# Substitutions in a minibinder against ferrous iron transport protein A

The target is bacterial ferrous iron transport protein A.

Target sequence: MSRYRYFPLISAPPERKLRIVEVLGGHGLRKRLFDLGFHKGDEIILDARGLLRGPILVRSVSSDTVVAIGRGIAQKIMVEIISDEE

Starting binder: EITYEYYEAEEKDGNLYATFILFDGDKVAEIYIYLDKNGNISSEIVNSKGFRLIRAVIDKEENTLTDVFIDENGKKVALYFEFNYDLKSYLQ

The predicted pose of the binder on its target:
Amino acid sequence: MSRYRYFPLISAPPERKLRIVEVLGGHGLRKRLFDLGFHKGDEIILDARGLLRGPILVRSVSSDTVVAIGRGIAQKIMVEIISDEE
Amino acid sequence: EITYEYYEAEEKDGNLYATFILFDGDKVAEIYIYLDKNGNISSEIVNSKGFRLIRAVIDKEENTLTDVFIDENGKKVALYFEFNYDLKSYLQ
């Protein structure tokens, strides 16, 4: 139930701190993201959208990891904007 | 700082070809992806000096490709695609 605004990563504003709220894919997709340091509760930043049809560049706040994520995968990552975290 | 280039894929008799070049200022890697008409996917990876390939996985159950590179300082740069979907979106 999303009474708060959350949306697919593909639709997120760049340069904003985001929190991963849910990953909609199967076990393998969740495992791959977890292995990259991108799991539920993690804070990430959409670094740049790149080209209109290219991968999106996502950086983990807690690690020094940048991933060029395919847009199909990014559709399955649900995020929220972190507006008042200290 | 982090950027990428890609080349047009050739669709010849149902075969798809894609090339990605990843940069973190300097070149990180060149990734050549081939998807044949029978659904077989393969890749050839040429990583740049200073980056070590630590994972290269094609997961046919999830239809994903994962390539992970690490530099001398422990920084990771990765490519993660769902090849039946993401490759087609690049080719359109």
């Amino acid at each position: 139930m999303s009474r708060y605004r959350y949306f697919p990563l593909i639709s997120a504003p760049p340069e904003r701190k985001l929190r991963i709220v849910e990953v909609l894919g199967g076990h393998g997709l969740r495992k791959r993201l977890f292995d990259l340091g991108f799991h539920k509760g993690d804070e990430i930043i959409l670094d740049a959208r790149g080209l209109l049809r290219g991968p999106i560049l996502v950086r983990s706040v807690s690690s020094d990891t940048v991933v060029a994520i395919g847009r199909g995968i990014a559709q399955k990552i649900m995020v929220e904007i972190i507006s008042d975290e200290e | 700082e982090i950027t990428y280039e890609y080349y047009e894929a050739e669709e010849k008799d149902g075969n798809l070809y894609a090339t990605f070049i990843l940069f973190d200022g300097d070149k990180v890697a060149e990734i050549y992806i081939y998807l044949d008409k029978n659904g077989n996917i393969s890749s050839e990876i040429v990583n740049s000096k200073g980056f070590r390939l630590i994972r290269a996985v094609i997961d046919k159950e999830e239809n994903t490709l994962t390539d992970v590179f690490i530099d001398e300082n422990g920084k990771k740069v990765a490519l993660y695609f769902e090849f039946n979907y993401d490759l087609k979106s690049y080719l359109q």

All structures and effects on binding described here are computed predictions, not measurements.

## Step 1: L79F + E82T + Q92R

For the L79F + E82T + Q92R variant, the predicted strength of binding shrinks. On the binder's last strand, F79 touches target A68 just as leucine did. T82 still meets target I73 but, being short and neutral, gives up the salt bridge to target K76. The terminal R92 loses a backbone hydrogen bond to target R53, and binder Y85 leaves target Q75. These losses may outweigh a new salt bridge from binder E1 to target R49. The starting design remains the running best.

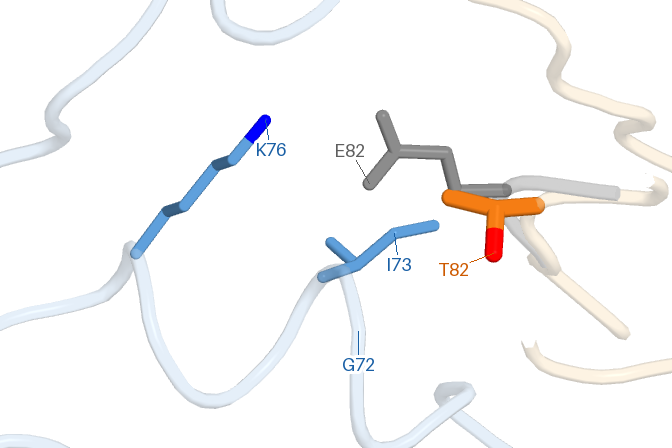
E82T beside target G72, I73 and K76, with the old side chain gray, the new one orange and target residues blue. In every panel, a dashed line is a polar contact in that particular model; the discussion ignores those that don't recur across predictions.

## Step 2: K76R + E82H + Q92M

The K76R + E82H + Q92M variant is predicted to bind far less strongly than the running best. It has no reliable placement, so only the old contacts offer clues. Binder K76 lay against target T65 and paired its backbone with target V66, which arginine could in principle also do. Histidine lacks the negative charge that linked binder E82 to the target's own K76, but no single cause can be separated out.

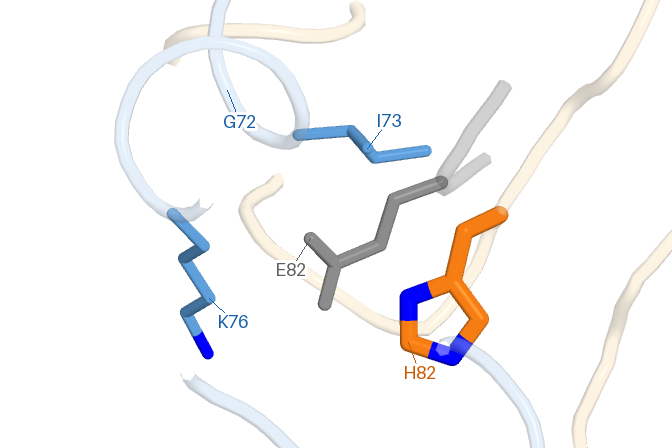
E82H with target G72, I73 and K76.

## Step 3: V77F + E82Q + Y85W

In the prediction, the V77F + E82Q + Y85W mutant looks like a step backward. Binder F77 gains contact with target V66. Q82 keeps glutamate's shape and its contact with target I73, yet has no charge for the salt bridge. In the binder's helix, W85 retains target G72 but, lacking tyrosine's hydroxyl, loses target Q75 and the hydrogen bond to it. Added bulk apparently fails to compensate.

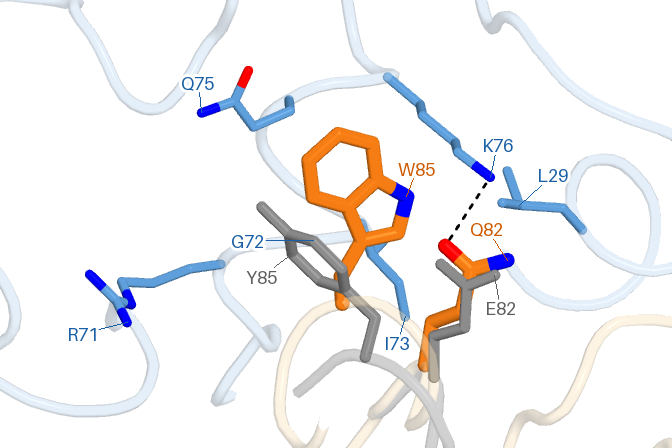
E82Q and Y85W among target L29, R71, G72, I73, Q75 and K76.

## Step 4: Y6M + V57I + E82I

Y6M + V57I + E82I gives a worse predicted binder. On the binder's first strand, M6 abandons the tyrosine's contact with target L51. Binder I57 reaches target R32, and I82 rests on target G72 and I73. However, two salt bridges disappear: binder 82 to target K76, and binder D59 to target R32. Trading charge pairs for nonpolar contact may be a poor exchange here.

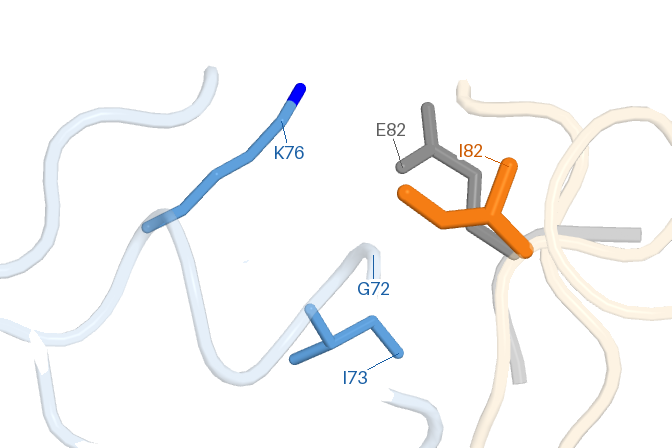
E82I against target G72, I73 and K76.

## Step 5: T3M + D59M + Y85Q

On this prediction, T3M + D59M + Y85Q would make binding much weaker. No dependable complex emerges. Binder T3 only grazed target L57, so the other changes are likelier causes. Methionine cannot replace the charge pairing of binder D59 with target R32, and glutamine removes the ring that binder Y85 laid against target G72 and Q75.

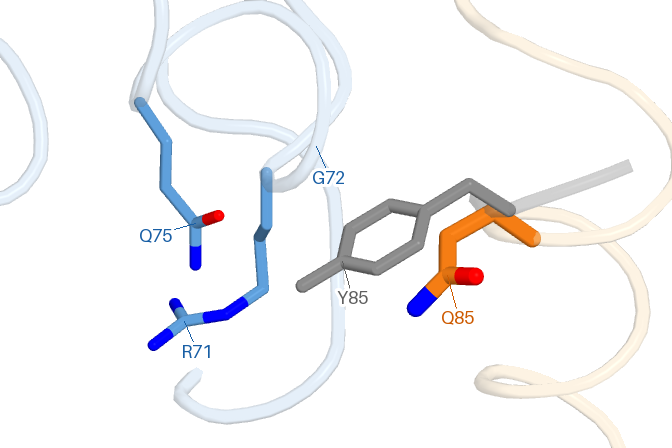
Y85Q near target R71, G72 and Q75.

## Step 6: K76E + Y80W

The K76E + Y80W variant's modelled grip on the target is looser than before. Binder Y80 sat among target R32, L33, L36 and I73. Tryptophan keeps these partners and the backbone hydrogen bonds to target A68 and G70, while adding target L29, I69 and I77. Yet binder E76 loses target T65 and its backbone pairing with target V66, and binder D59 loses its salt bridge. A fuller pocket does not rescue the pair, although either substitution could be responsible.

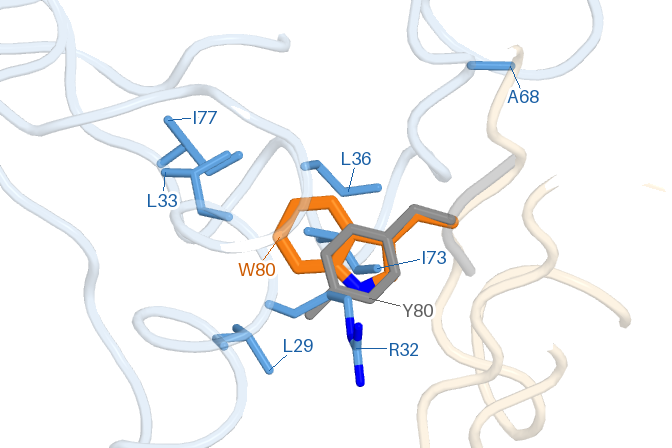
Y80W surrounded by target L29, R32, L33, L36, A68, I73 and I77.

## Step 7: D59S + K75F + K76N

For the D59S + K75F + K76N variant, the computed strength of binding falls sharply. Its position on the target is uncertain. Binder K75 had only brushed target D64 and V66, whereas binder K76 belonged to the strand pairing and D59 neutralized target R32. Serine removes that charge, while asparagine tends to favor strands less than lysine does. Either could plausibly contribute.

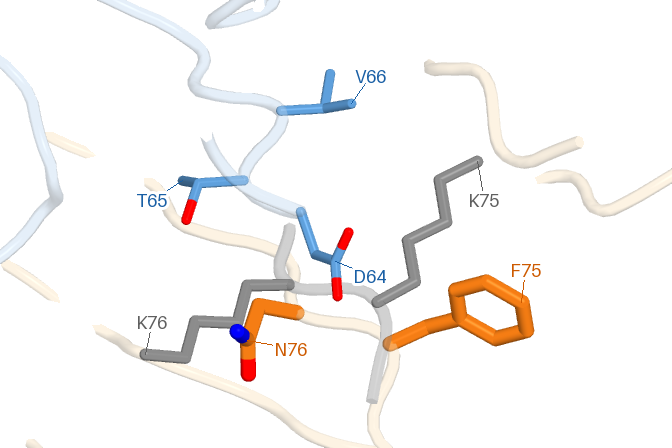
K75F and K76N beside target D64, T65 and V66.

## Step 8: I2E + D59V + S89A

The I2E + D59V + S89A variant is expected to bind much more weakly than the running best. No trustworthy arrangement is found. Binder I2 covered target L57 and V66, a nonpolar patch poorly suited to glutamate, and valine at binder 59 again removes the partner of target R32. Binder S89 scarcely reached target R53, making alanine the least likely cause.

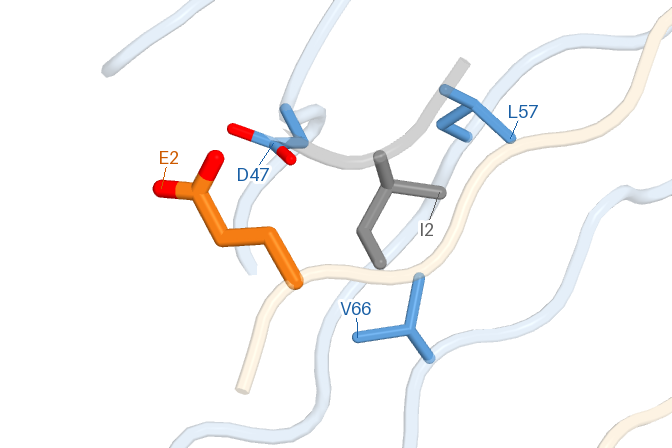
I2E near target D47, L57 and V66, with the variant laid onto the earlier design's pose.

## Step 9: R55Q + Y80K + Q92L

As modelled, the R55Q + Y80K + Q92L mutant looks like a large step backward. The complex is too uncertain to supply new contacts. Lysine at binder 80 would bring a positive charge into a largely hydrophobic pocket beside target R32, a likely penalty. Glutamine at binder 55 would ease repulsion from that arginine but forfeit the salt bridge to target D35. Binder 92 had bonded to target R53 through its backbone, so leucine's effect is unclear.

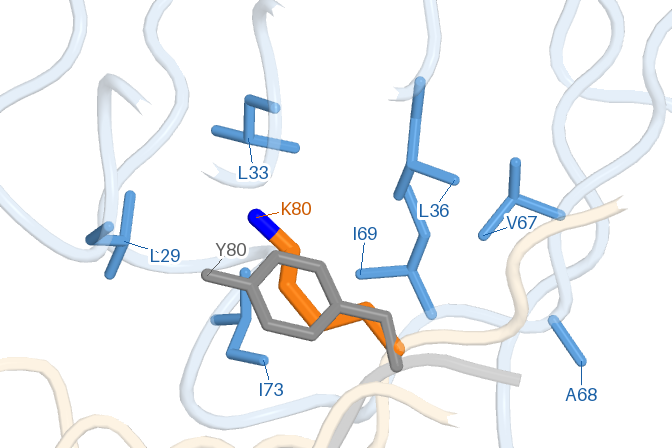
Y80K among target L29, L33, L36, V67, A68, I69 and I73, with the variant overlaid on the earlier design's pose.

## Step 10: Y4E + D59E

Y4E + D59E yields a far worse predicted binder. It finds no convincing position on the target. Binder Y4 had covered target L51, G54 and P55 and hydrogen-bonded to the P55 backbone, in a region where an acid may be unwelcome. D59E preserves charge but lengthens the side chain, perhaps upsetting the approach to target R32. The two effects cannot be separated, and the starting design is still the running best.

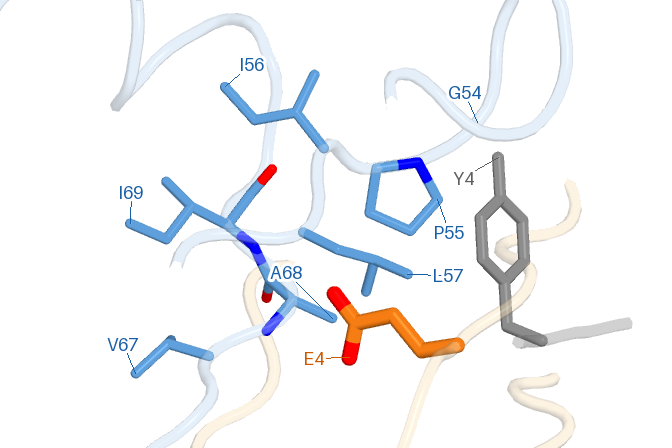
Y4E near target G54, P55, I56, L57, V67, A68 and I69, with the variant placed on the earlier design's pose.

## Step 11: T66L + Y90I

On this prediction, T66L + Y90I would make binding stronger. Threonine at binder strand position 66 hardly reached target R32, whereas leucine packs against it, probably using the nonpolar stretch of the arginine side chain. In the binder's helix, I90 gives up tyrosine's contacts with target R53, G54 and P55. Binder F20 gains target A68, and binder Y85 gains target R71.

The salt bridge from binder E82 and the hydrogen bond from binder Y85 both lapse, so neither is indispensable, and their loss may not fully explain earlier setbacks. Both substitutions are carried forward in the new running best.

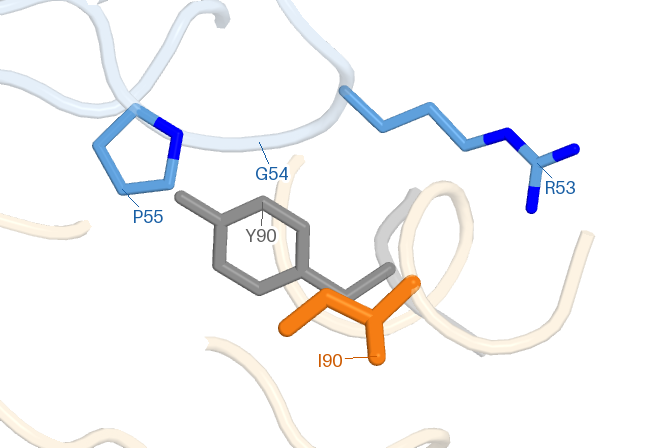
Y90I beside target R53, G54 and P55.

## Step 12: T3L + E62L + D86W

The T3L + E62L + D86W variant's predicted grip is far looser than before. Binder E62, in a loop, hydrogen-bonded to the backbone of target G28; leucine keeps only the packing there. Binder D86 bonded to the backbone of target R71 and G72, while W86 makes no lasting contact. Both acids sat at the starts of target helices, where exposed backbone NH groups favor carboxylates, so losing them probably matters. Binder L3 merely skims target D47, and neighboring binder Y4 loses target P55.

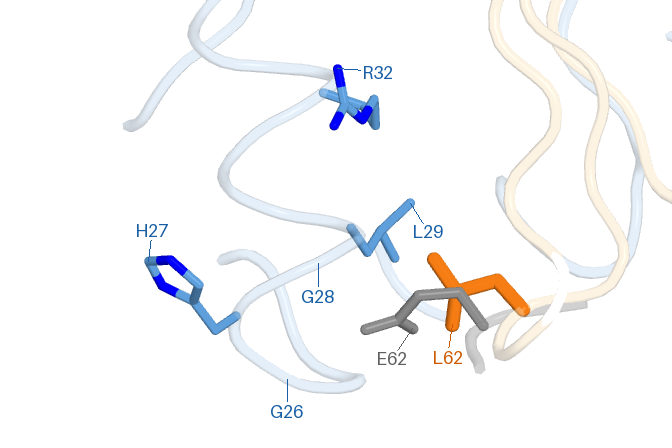
E62L beside target G26, H27, G28, L29 and R32.

## Step 13: Y4K + Y6N + S89L

For the Y4K + Y6N + S89L variant, the predicted strength of binding grows. In the binder's helix, L89 packs against target R71, where serine had no stable contact. On the first strand, K4 gives up tyrosine's packing and its hydrogen bonds to the backbone of target R53 and P55, only brushing target L57. N6 loses what little contact tyrosine had.

The leucine is a plausible source of the gain, but the contacts explain it only partly. Tyrosine at binder 4 is evidently replaceable, so its removal alone is unlikely to explain step 10. This variant becomes the running best.

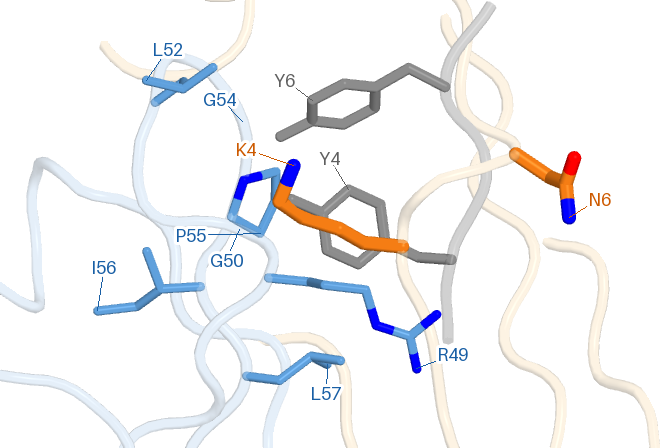
Y4K and Y6N near target R49, G50, L52, G54, P55, I56 and L57.

## Step 14: T3Y + V57W + E82K

The T3Y + V57W + E82K variant is computed to bind far less strongly than the running best. Its placement is unreliable. Binder E82 had regained its salt bridge to target K76, and lysine would turn that attraction into repulsion. Tryptophan at binder 57 might crowd target R32, against which valine already packed. Binder T3 made only glancing contacts, leaving the tyrosine's role unknown.

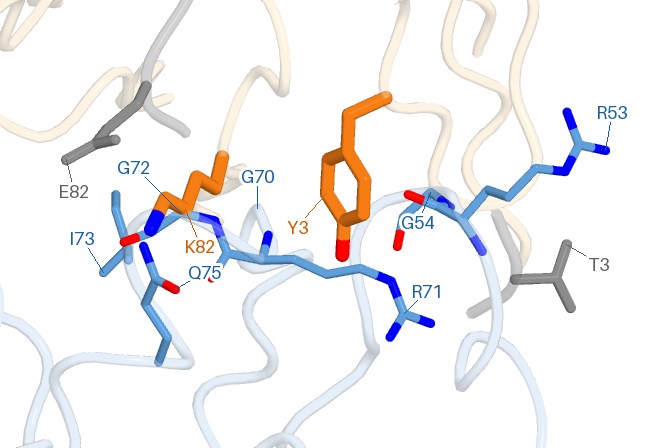
T3Y and E82K with target R53, G54, G70, R71, G72, I73 and Q75, the variant superposed on the earlier design's pose.

## Step 15: E1G + V57F

In the prediction, the E1G + V57F mutant looks like a wash. Glycine removes the salt bridge from the binder's first residue to target R49, and binder F57 packs on target R32 as valine did. Either both changes matter little or they cancel. The running best is unchanged.

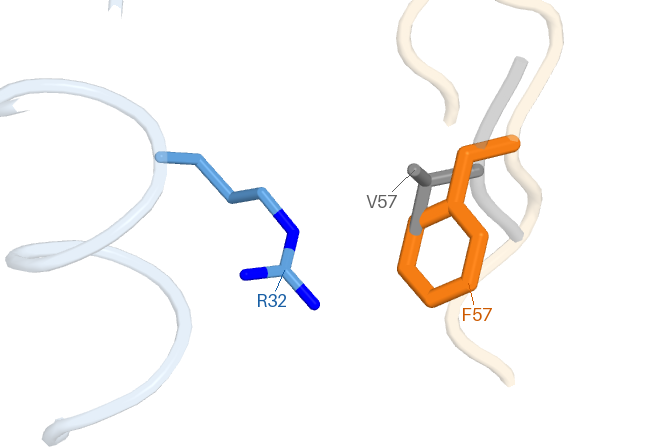
V57F against target R32.

## Step 16: T3V + E5L + F81L

T3V + E5L + F81L gives a better predicted binder. Binder V3 now packs on target V66. Binder L5 replaces a glutamate that had no persistent contact and covers target P55 and L57, while binder L81 also settles against P55. Elsewhere, binder Y7 gains target L51, binder V68 gains target L36, and binder Y85 returns to target R71. Better coverage of nonpolar surface probably explains the gain, though no substitution is isolated. All three are kept.

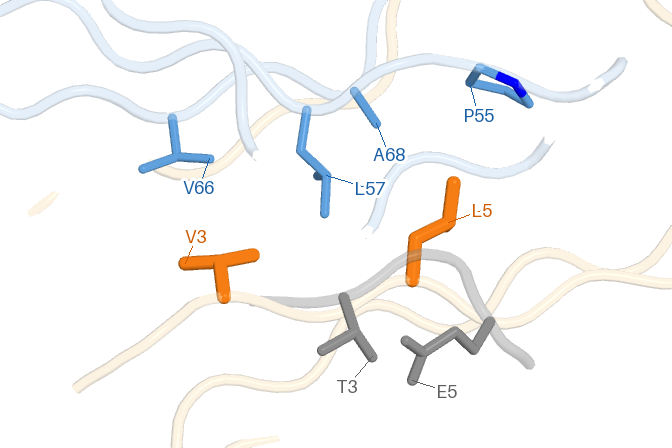
E5L and T3V against target P55, L57, V66 and A68, with the old binder laid onto the new pose.

## The final design

The best design overall combines T3V + Y4K + E5L + Y6N + T66L + F81L + S89L + Y90I. It is predicted to bind far better than the starting design, with a confidently modelled interface.

Final binder: EIVKLNYEAEEKDGNLYATFILFDGDKVAEIYIYLDKNGNISSEIVNSKGFRLIRAVIDKEENTLLDVFIDENGKKVALYLEFNYDLKLILQ

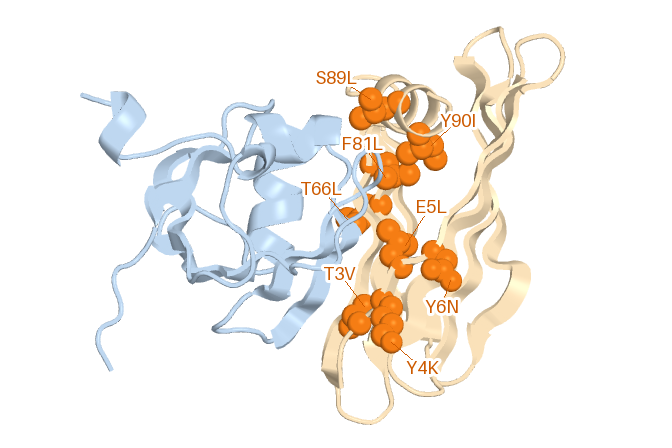
The final complex, with the target pale blue, the binder pale orange and side chains that differ from the start as orange spheres.

## What this target wants from a binder

The predictions favor a binder strand paired with the target's, with backbone hydrogen bonds from binder 76, 78 and 80 to target V66, A68 and G70. An aromatic side chain at binder 80, tyrosine in the best design, fills the pocket beside target L33 and I73.

Around this core, they favor nonpolar side chains of moderate size: binder V3, L5 and L81 over target V66, L57 and P55, and binder L66 and L89 against target R32 and R71. Binder Y7 covers target L51, and binder Y85 rests on target R71 and G72.

They also favor keeping the charged contacts: binder D59 with target R32, binder E82 with target K76, binder R55 with target D35, and binder E62 and D86 at the starts of target helices. Every variant altering one of these, or binder K76, fares worse in prediction, although always alongside other substitutions.

The changes to avoid, on this evidence, are removing those acids, placing charge in the pocket or on the nonpolar patch, disturbing the strand pairing, and adding bulk at the expense of existing polar contacts.